Q: The target is small nuclear ribonucleoprotein Sm D2, a core spliceosome component, and the binder is a nanobody.

Target sequence: MSDPKIQELLTKPRSDLTEYEIAQLEEHEFSAGPLSILQTAVRSHIQVLISIRNNRKLLARVKAFDRHCNMVLENVKEMWTETPRLANGKKGRPVNKDRFISKMFLRGDSVILVLLS

Starting nanobody: QVQLVESGGGLVQAGGSLRLSCAASGSTFKDAVYGWYRQAPGKERELVAAIFLDDDFTYYADSVKGRFTISRDNAKNTVYLQMNSLKPEDTAVYYCAATRGFILTFYWGQGTQVTVSS

The predicted pose of the binder on its target:
């Protein structure tokens, strides 16, 4: 059941909403909508494991996000796997790699999925 | 809709091993992520290990790295957690969870108890 005040606000054109009313709708979207996992991570200071399109995984603290999943991340451990080529041209064993990034901006269009850790 | 059933828990002495199984029924997709979570009494649920089915990337919490191994058997739609060198601090209810893409609903199993005696 949606909050009756939120339902009333959803019936109005955005141009008729005050800044306060827009903030109420945004809060509802982040607490009840698809992005609630990111809101939980920010408010509870929980790390997230993020899969991004270049087969990289990010373990990070989310400082901020927006409705497009753009994120400001801190204390990022970027992780990936490389498969080296041996002298005979054949694939060697996959090797796990990582690096530390103290702070970064992540474009939402790069995000495949987010897992709370 | 996905249903998850954990098995393989039990009582084991410190230093011992257990293998947990998570059998999935329903749709299983190549872009799914399976995770093992655990919750000890009085503590919050924590992610222990995850496997990304699209590229086989595995993640382990620092507390279990080197001791636990997550794996899968696609033919049986089953994900495993091999737990070696068990410690009393590993005592918890272990839950299998699955998610896909930006699906906000995790599918959870009912949990299996693991008790490690000293």
């Amino acid at each position: 059941m949606s909050d009756p005040k939120i339902q009333e606000l959803l019936t109005k054109p955005r141009s008729d909403l005050t800044e306060y009313e827009i903030a109420q709708l945004e809060e509802h979207e982040f607490s009840a909508g698809p992005l609630s996992i990111l809101q939980t991570a920010v408010r509870s200071h929980i790390q997230v494991l993020i899969s991004i399109r270049n087969n990289r995984k990010l373990l990070a603290r989310v400082k901020a996000f927006d409705r497009h999943c753009n994120m400001v991340l801190e204390n990022v451990k970027e992780m990936w796997t490389e498969t080296p080529r041996l002298a005979n041209g054949k694939k060697g064993r996959p090797v796990n790699k990582d690096r530390f990034i103290s702070k970064m901006f992540l474009r939402g269009d790069s995000v495949i999925l987010v897992l709370l850790s | 809709q996905v249903q998850l059933v954990e098995s393989g828990g039990g009582l084991v002495q410190a230093g011992g091993s257990l293998r947990l199984s998570c059998a999935a029924s329903g749709s299983t997709f190549k872009d799914a992520v399976y995770g093992w979570y655990r919750q000890a009494p009085g503590k919050e649920r924590e992610l222990v290990a995850a496997i990304f089915l699209d590229d086989d990337f595995t993640y382990y919490a620092d507390s279990v790295k080197g001791r636990f191994t997550i794996s899968r058997d696609n033919a049986k739609n089953t994900v495993y957690l091999q737990m070696n060198s068990l410690k009393p601090e590993d005592t918890a209810v272990y839950y299998c969870a699955a998610t896909r893409g930006f699906i906000l609903t995790f599918y959870w199993g009912q949990g299996t108890q693991v008790t490690v005696s000293s």

Where is the site?

A: Mostly on the target's strands, including L49, K57, M79 and V111 to L116, with helical P34, I37 and L38 alongside. The structures are model-generated, and every effect on binding is predicted from them, not measured. Numbering is sequential along each chain, rather than by an antibody scheme.

Q: The first round changes the binder's D to E at position 55, in CDR2. Does that improve binding?

A: No, a predicted regression. D55 forms a salt bridge with target K57. Glutamate keeps the charge but is longer, so reach may matter, though the variant cannot be placed reliably. The start remains the parent, meaning the best design so far.

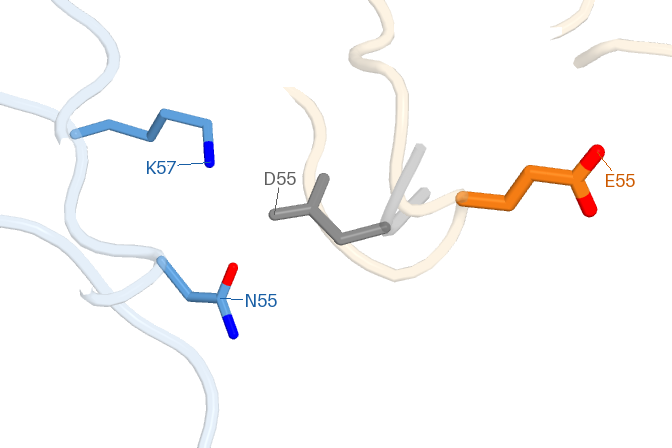
D to E at 55 on the parent's pose, near target N55 and K57, with the old side chain gray, the new orange and target residues blue. Here and below, any dashes link polar atoms that lie close in one sampled model; the text counts only contacts that most of the models share.

Q: Is D to N at 55, with F to Y at 102 in CDR3, a gain or a loss?

A: A large predicted loss, with no dependable placement. Asparagine removes the charge facing target K57, while tyrosine adds a hydroxyl to a ring lying against target C69 and V111. Either could be responsible.

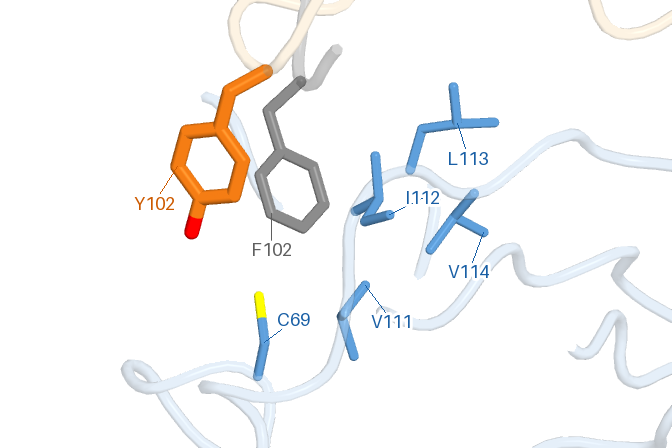
F to Y at 102 on the parent's pose, near target C69 and V111 to V114.

Q: Is G to Y at 101, with F to Y at 102, an improvement over the parent?

A: No, a long step backward in the predictions. G101 only grazes target I112 and L113. A ring there might crowd or stiffen CDR3, but the pose is uncertain and the changes are not separated.

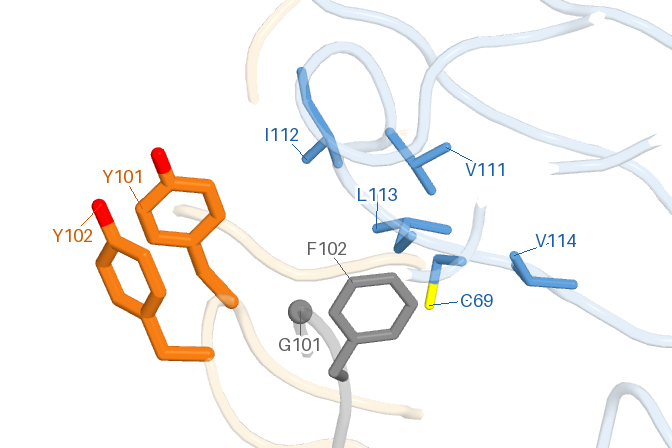
G to Y at 101 and F to Y at 102 on the parent's pose, near target C69 and V111 to V114.

Q: Does binding improve with F to P at 52, G to P at 101 and L to P at 104?

A: No, a severe computed regression, without a trustworthy pose. In the parent, CDR2's F52 covers target L49, S51, K57 and L113, and CDR3's L104 meets target P34. The prolines remove those side chains and may also distort both loops.

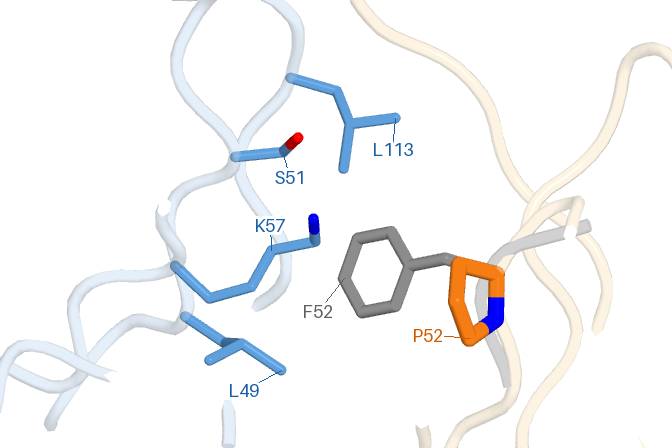
F to P at 52 on the parent's pose, near target L49, S51, K57 and L113.

Q: Gain or loss for V to T at 33, in CDR1, with F to L at 52?

A: A heavy predicted loss. Both original residues rest against target L113. Threonine adds polarity and leucine gives up the flat ring, plausibly weakening that nonpolar contact, although no reliable structure emerges.

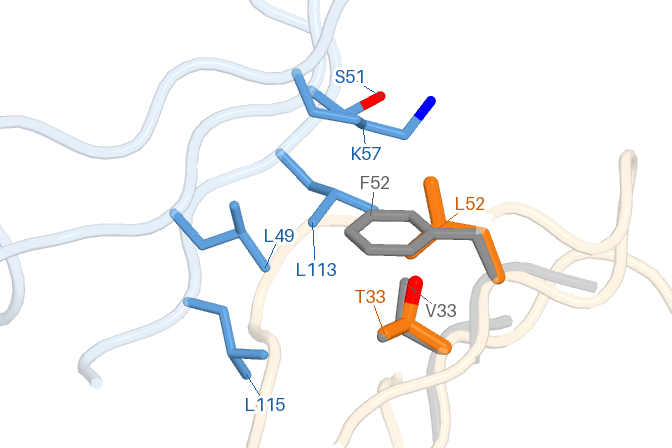
V to T at 33 and F to L at 52 on the parent's pose, near target L49, S51, K57, L113 and L115.

Q: Does A to G at 32, in CDR1, with L to H at 104, beat the parent?

A: Yes, a predicted improvement, and both changes carry forward. G32 brushes target L113, where alanine had no lasting contact, while H104 gives up leucine's contact with target P34. These contacts do not explain the gain.

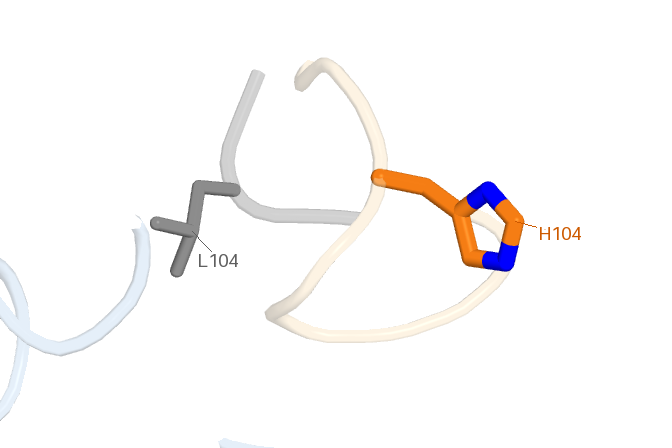
L to H at 104, with the old binder laid onto the new pose and no target residue close enough to draw.

Q: Do V to Y at 33, R to L at 100 and F to M at 102 improve binding?

A: No, a large predicted regression that leaves the pose unresolved. In this parent, V33 meets target L113 and L115, CDR3's R100 skims target L113, and F102 lies against target L35, I37, C69 and V114. The replacements are largely hydrophobic, suggesting that hydrophobicity alone is insufficient.

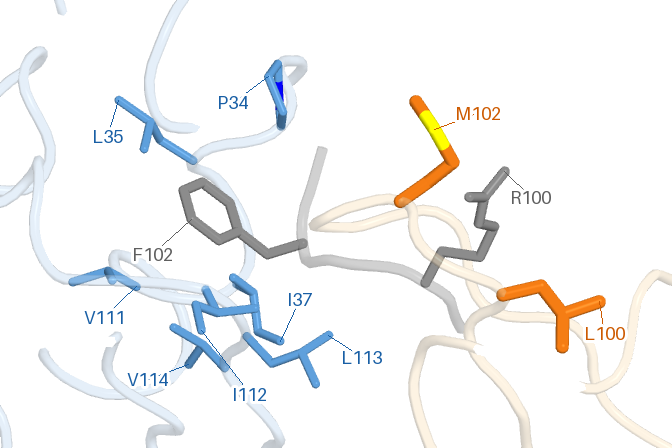
R to L at 100 and F to M at 102 on the parent's pose, near target P34, L35, I37 and V111 to V114.

Q: Is F to W at 52, with F to H at 102, a gain or a loss?

A: A loss, as modelled. W52 hydrogen-bonds to target S51 and trades target L113 for L115, which the binder's V33 stops contacting. The more polar H102 holds no steady contact, so losing phenylalanine's packing may outweigh the new bond.

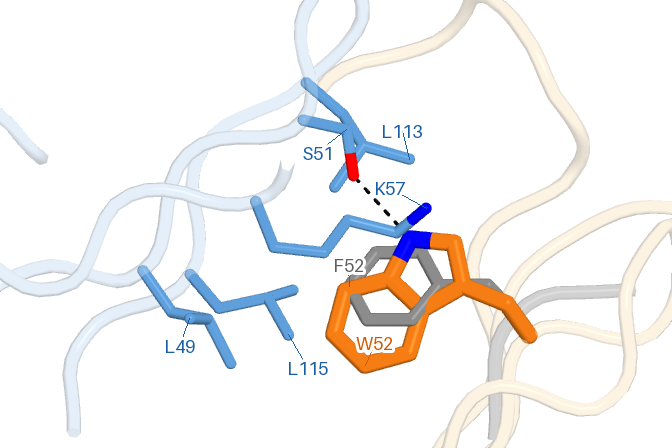
F to W at 52, with target L49, S51, K57, L113 and L115.

Q: Is F to S at 57, with F to Y at 106, better than the parent?

A: No, it is predicted to be far worse, and its placement is unclear. CDR2's F57 spans target K57, M79 and W80, which serine could hardly cover. CDR3's F106 meets target L115, where an added hydroxyl might also cost something.

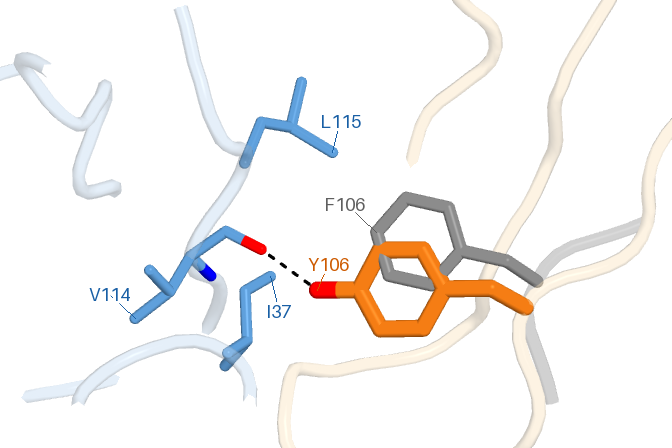
F to Y at 106, with target I37, V114 and L115.

Q: Does F to Y at 52, with I to N at 103 in CDR3, improve binding?

A: No, a steep computed regression with no settled pose. I103 only glances off target P34, whereas F52 sits against the target's strands. A hydroxyl may fit poorly there, but its effect is not isolated.

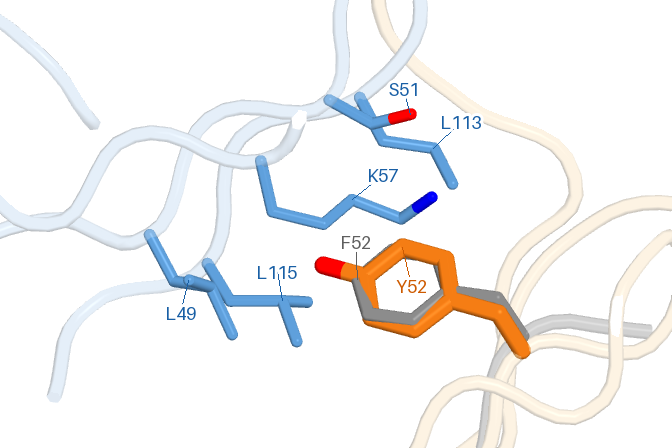
F to Y at 52, with target L49, S51, K57, L113 and L115.

Q: Gain or loss for I to T at 103 alone?

A: A predicted gain, making this the parent. Both residues touch target P34 only lightly, so that contact offers no explanation. Perhaps a smaller, more polar side chain suits a position that buries little against the target.

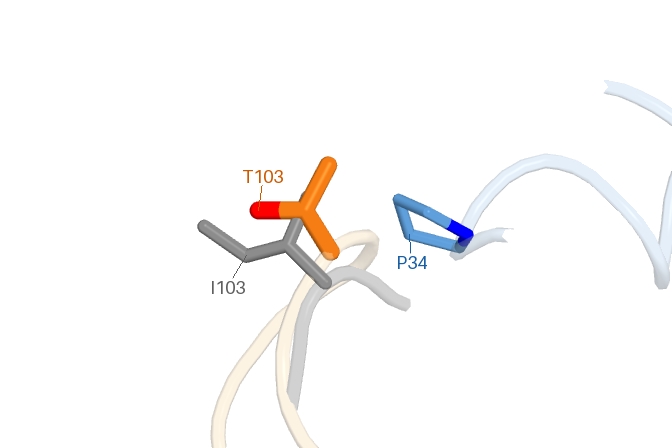
I to T at 103, beside target P34.

Q: Is H to W at 104 an improvement over that parent?

A: No, a predicted step backward. Unlike the unengaged histidine, W104 contacts target P34, C69, V111, I112 and V114 and hydrogen-bonds to the I112 backbone. However, the binder's F102 loses target L35, L38 and C69, suggesting that the rings compete for one patch.

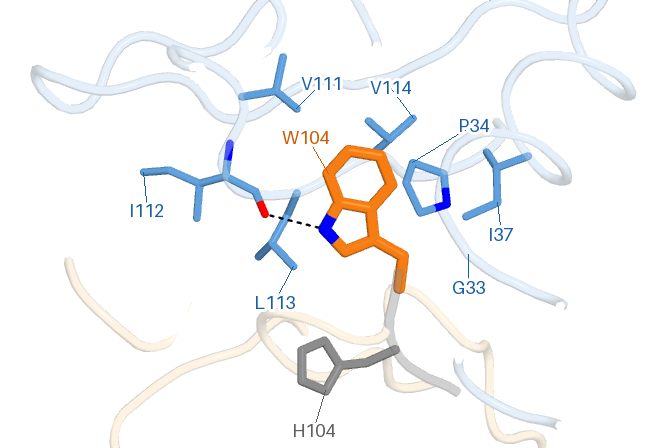
H to W at 104, with the old binder laid onto the new pose, near target G33, P34, I37 and V111 to V114.

Q: Do G to R at 32, V to S at 33 and F to V at 106 improve binding?

A: No, a modelled regression. R32 settles against target L113, but S33 only skims target L113 and L115, and V106 loses phenylalanine's hold on target I37 and L115. The binder's F52 and T99 pick up target L115, and its H104 bonds to the target's V114 backbone. That apparently does not compensate, especially as binder F102 loses target L35, L38 and a backbone hydrogen bond with I112.

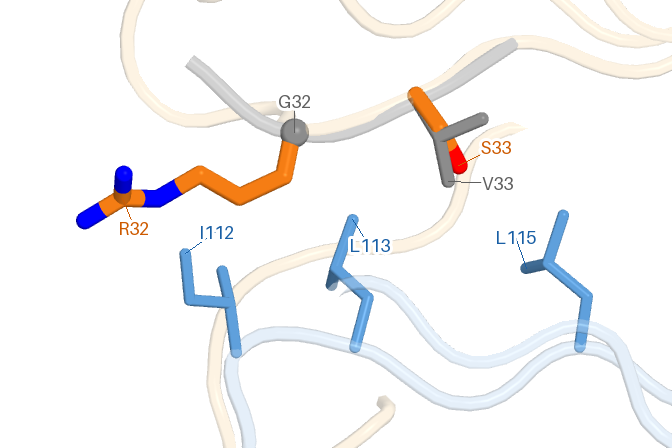
G to R at 32 and V to S at 33, with target I112, L113 and L115.

Q: Are V to I at 33, F to W at 52 and T to S at 99 a gain or a loss?

A: A large predicted loss, lacking a credible pose. V33 and F52 both contact target L113, and CDR3's T99 grazes it. Enlarging two neighbors of that leucine may overcrowd it.

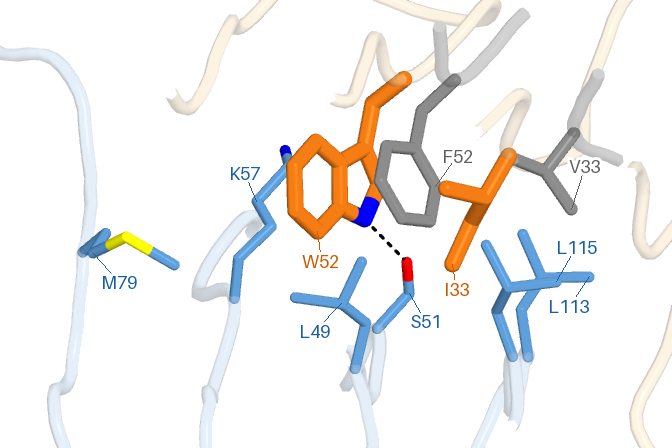
V to I at 33 and F to W at 52, with target L49, S51, K57, M79, L113 and L115.

Q: Do G to S at 32, V to Y at 33 and F to I at 102 beat the parent?

A: No, they fall far behind in the predictions, with no firm placement. The parent's F102 nestles among target L35, L38, C69, V111 and V114. Branched isoleucine may fit there badly, or tyrosine may be too bulky at 33.

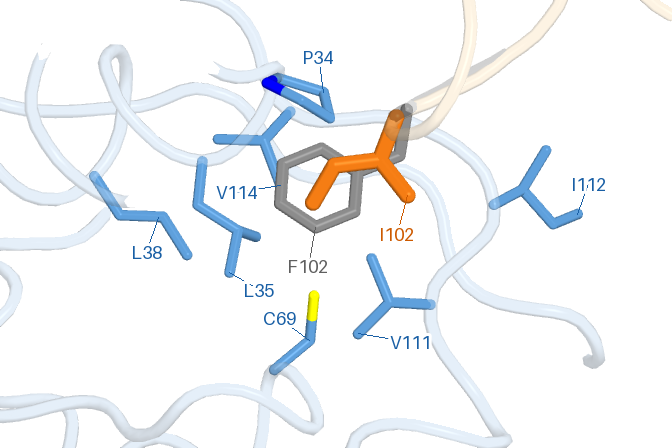
F to I at 102, with target P34, L35, L38, C69, V111, I112 and V114.

Q: Does binding improve with D to S at 55, F to V at 57 and T to I at 103?

A: No, a major computed regression. Position 55 swaps its salt bridge for a backbone hydrogen bond to target T81, while binder D54 takes over target K57. V57 keeps phenylalanine's partners with less surface, and I103, still grazing target P34, undoes an earlier gain. Binder F102 also loses target L38 and its bond with I112, so the cost may be shared.

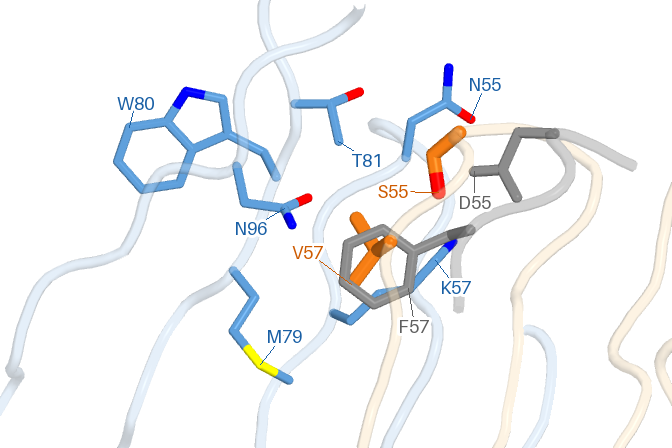
D to S at 55 and F to V at 57, with target N55, K57, M79, W80, T81 and N96.

Q: Gain or loss for V to A at 33, H to W at 104 and F to Q at 106?

A: A predicted gain, and all three are kept. Where histidine had no steady partner, W104 contacts target P34, I37, L38, C69, V111, L113 and V114 and hydrogen-bonds to the I112 backbone. Binder F102 again cedes contacts. A33 and Q106 only brush target L115, which binder T99 now engages. Since tryptophan alone fares worse, one or both companion changes probably help accommodate it.

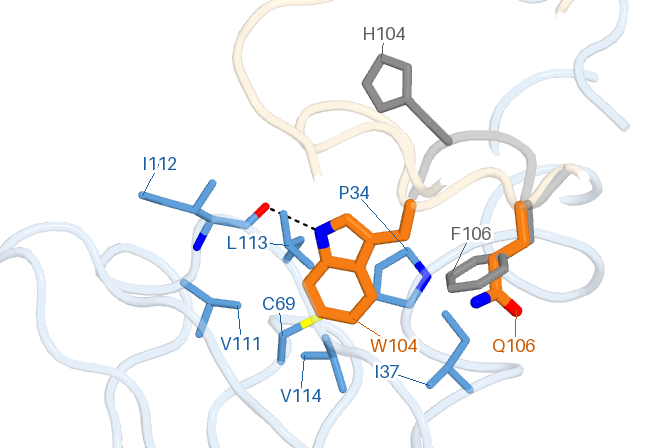
H to W at 104 and F to Q at 106, with the old binder laid onto the new pose, near target P34, I37, C69 and V111 to V114.

Q: Which design is best overall?

A: That one, carrying G32, A33, T103, W104 and Q106. It is predicted to bind far better than the start, with a confidently modelled interface.

Final sequence: QVQLVESGGGLVQAGGSLRLSCAASGSTFKDGAYGWYRQAPGKERELVAAIFLDDDFTYYADSVKGRFTISRDNAKNTVYLQMNSLKPEDTAVYYCAATRGFTWTQYWGQGTQVTVSS

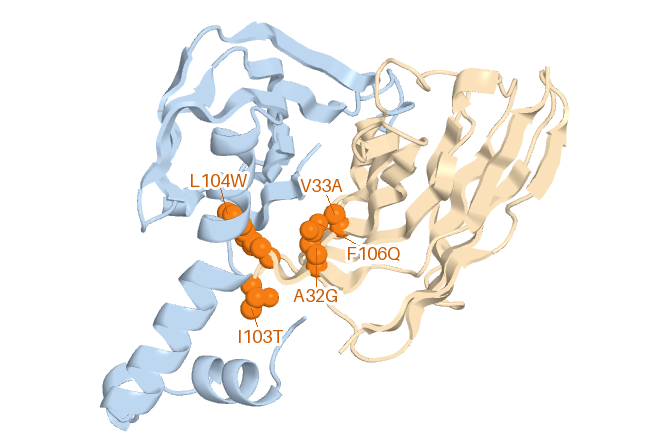
The final complex, with the target pale blue, the binder pale orange and side chains that differ from the start as orange spheres.

Q: What does this target want from a binder?

A: The predictions favor CDR2 aromatics across the strands: F52 on target L49, L113 and L115, F57 on target M79 and W80, and Y59 on target L49 and M79. Acidic D55 pairs with target K57. From the framework, Y37 bonds to the target's L116 backbone and L47 meets target S117.

In CDR3, they favor threonine at 103 and one large ring in the target's hydrophobic patch around L38, C69 and V111: either F102, or W104 accompanied by small A33 and polar Q106. They disfavor lengthening D55 and, though only from combined changes, loop prolines, bulk at 33, and replacing F52, F57 or F102.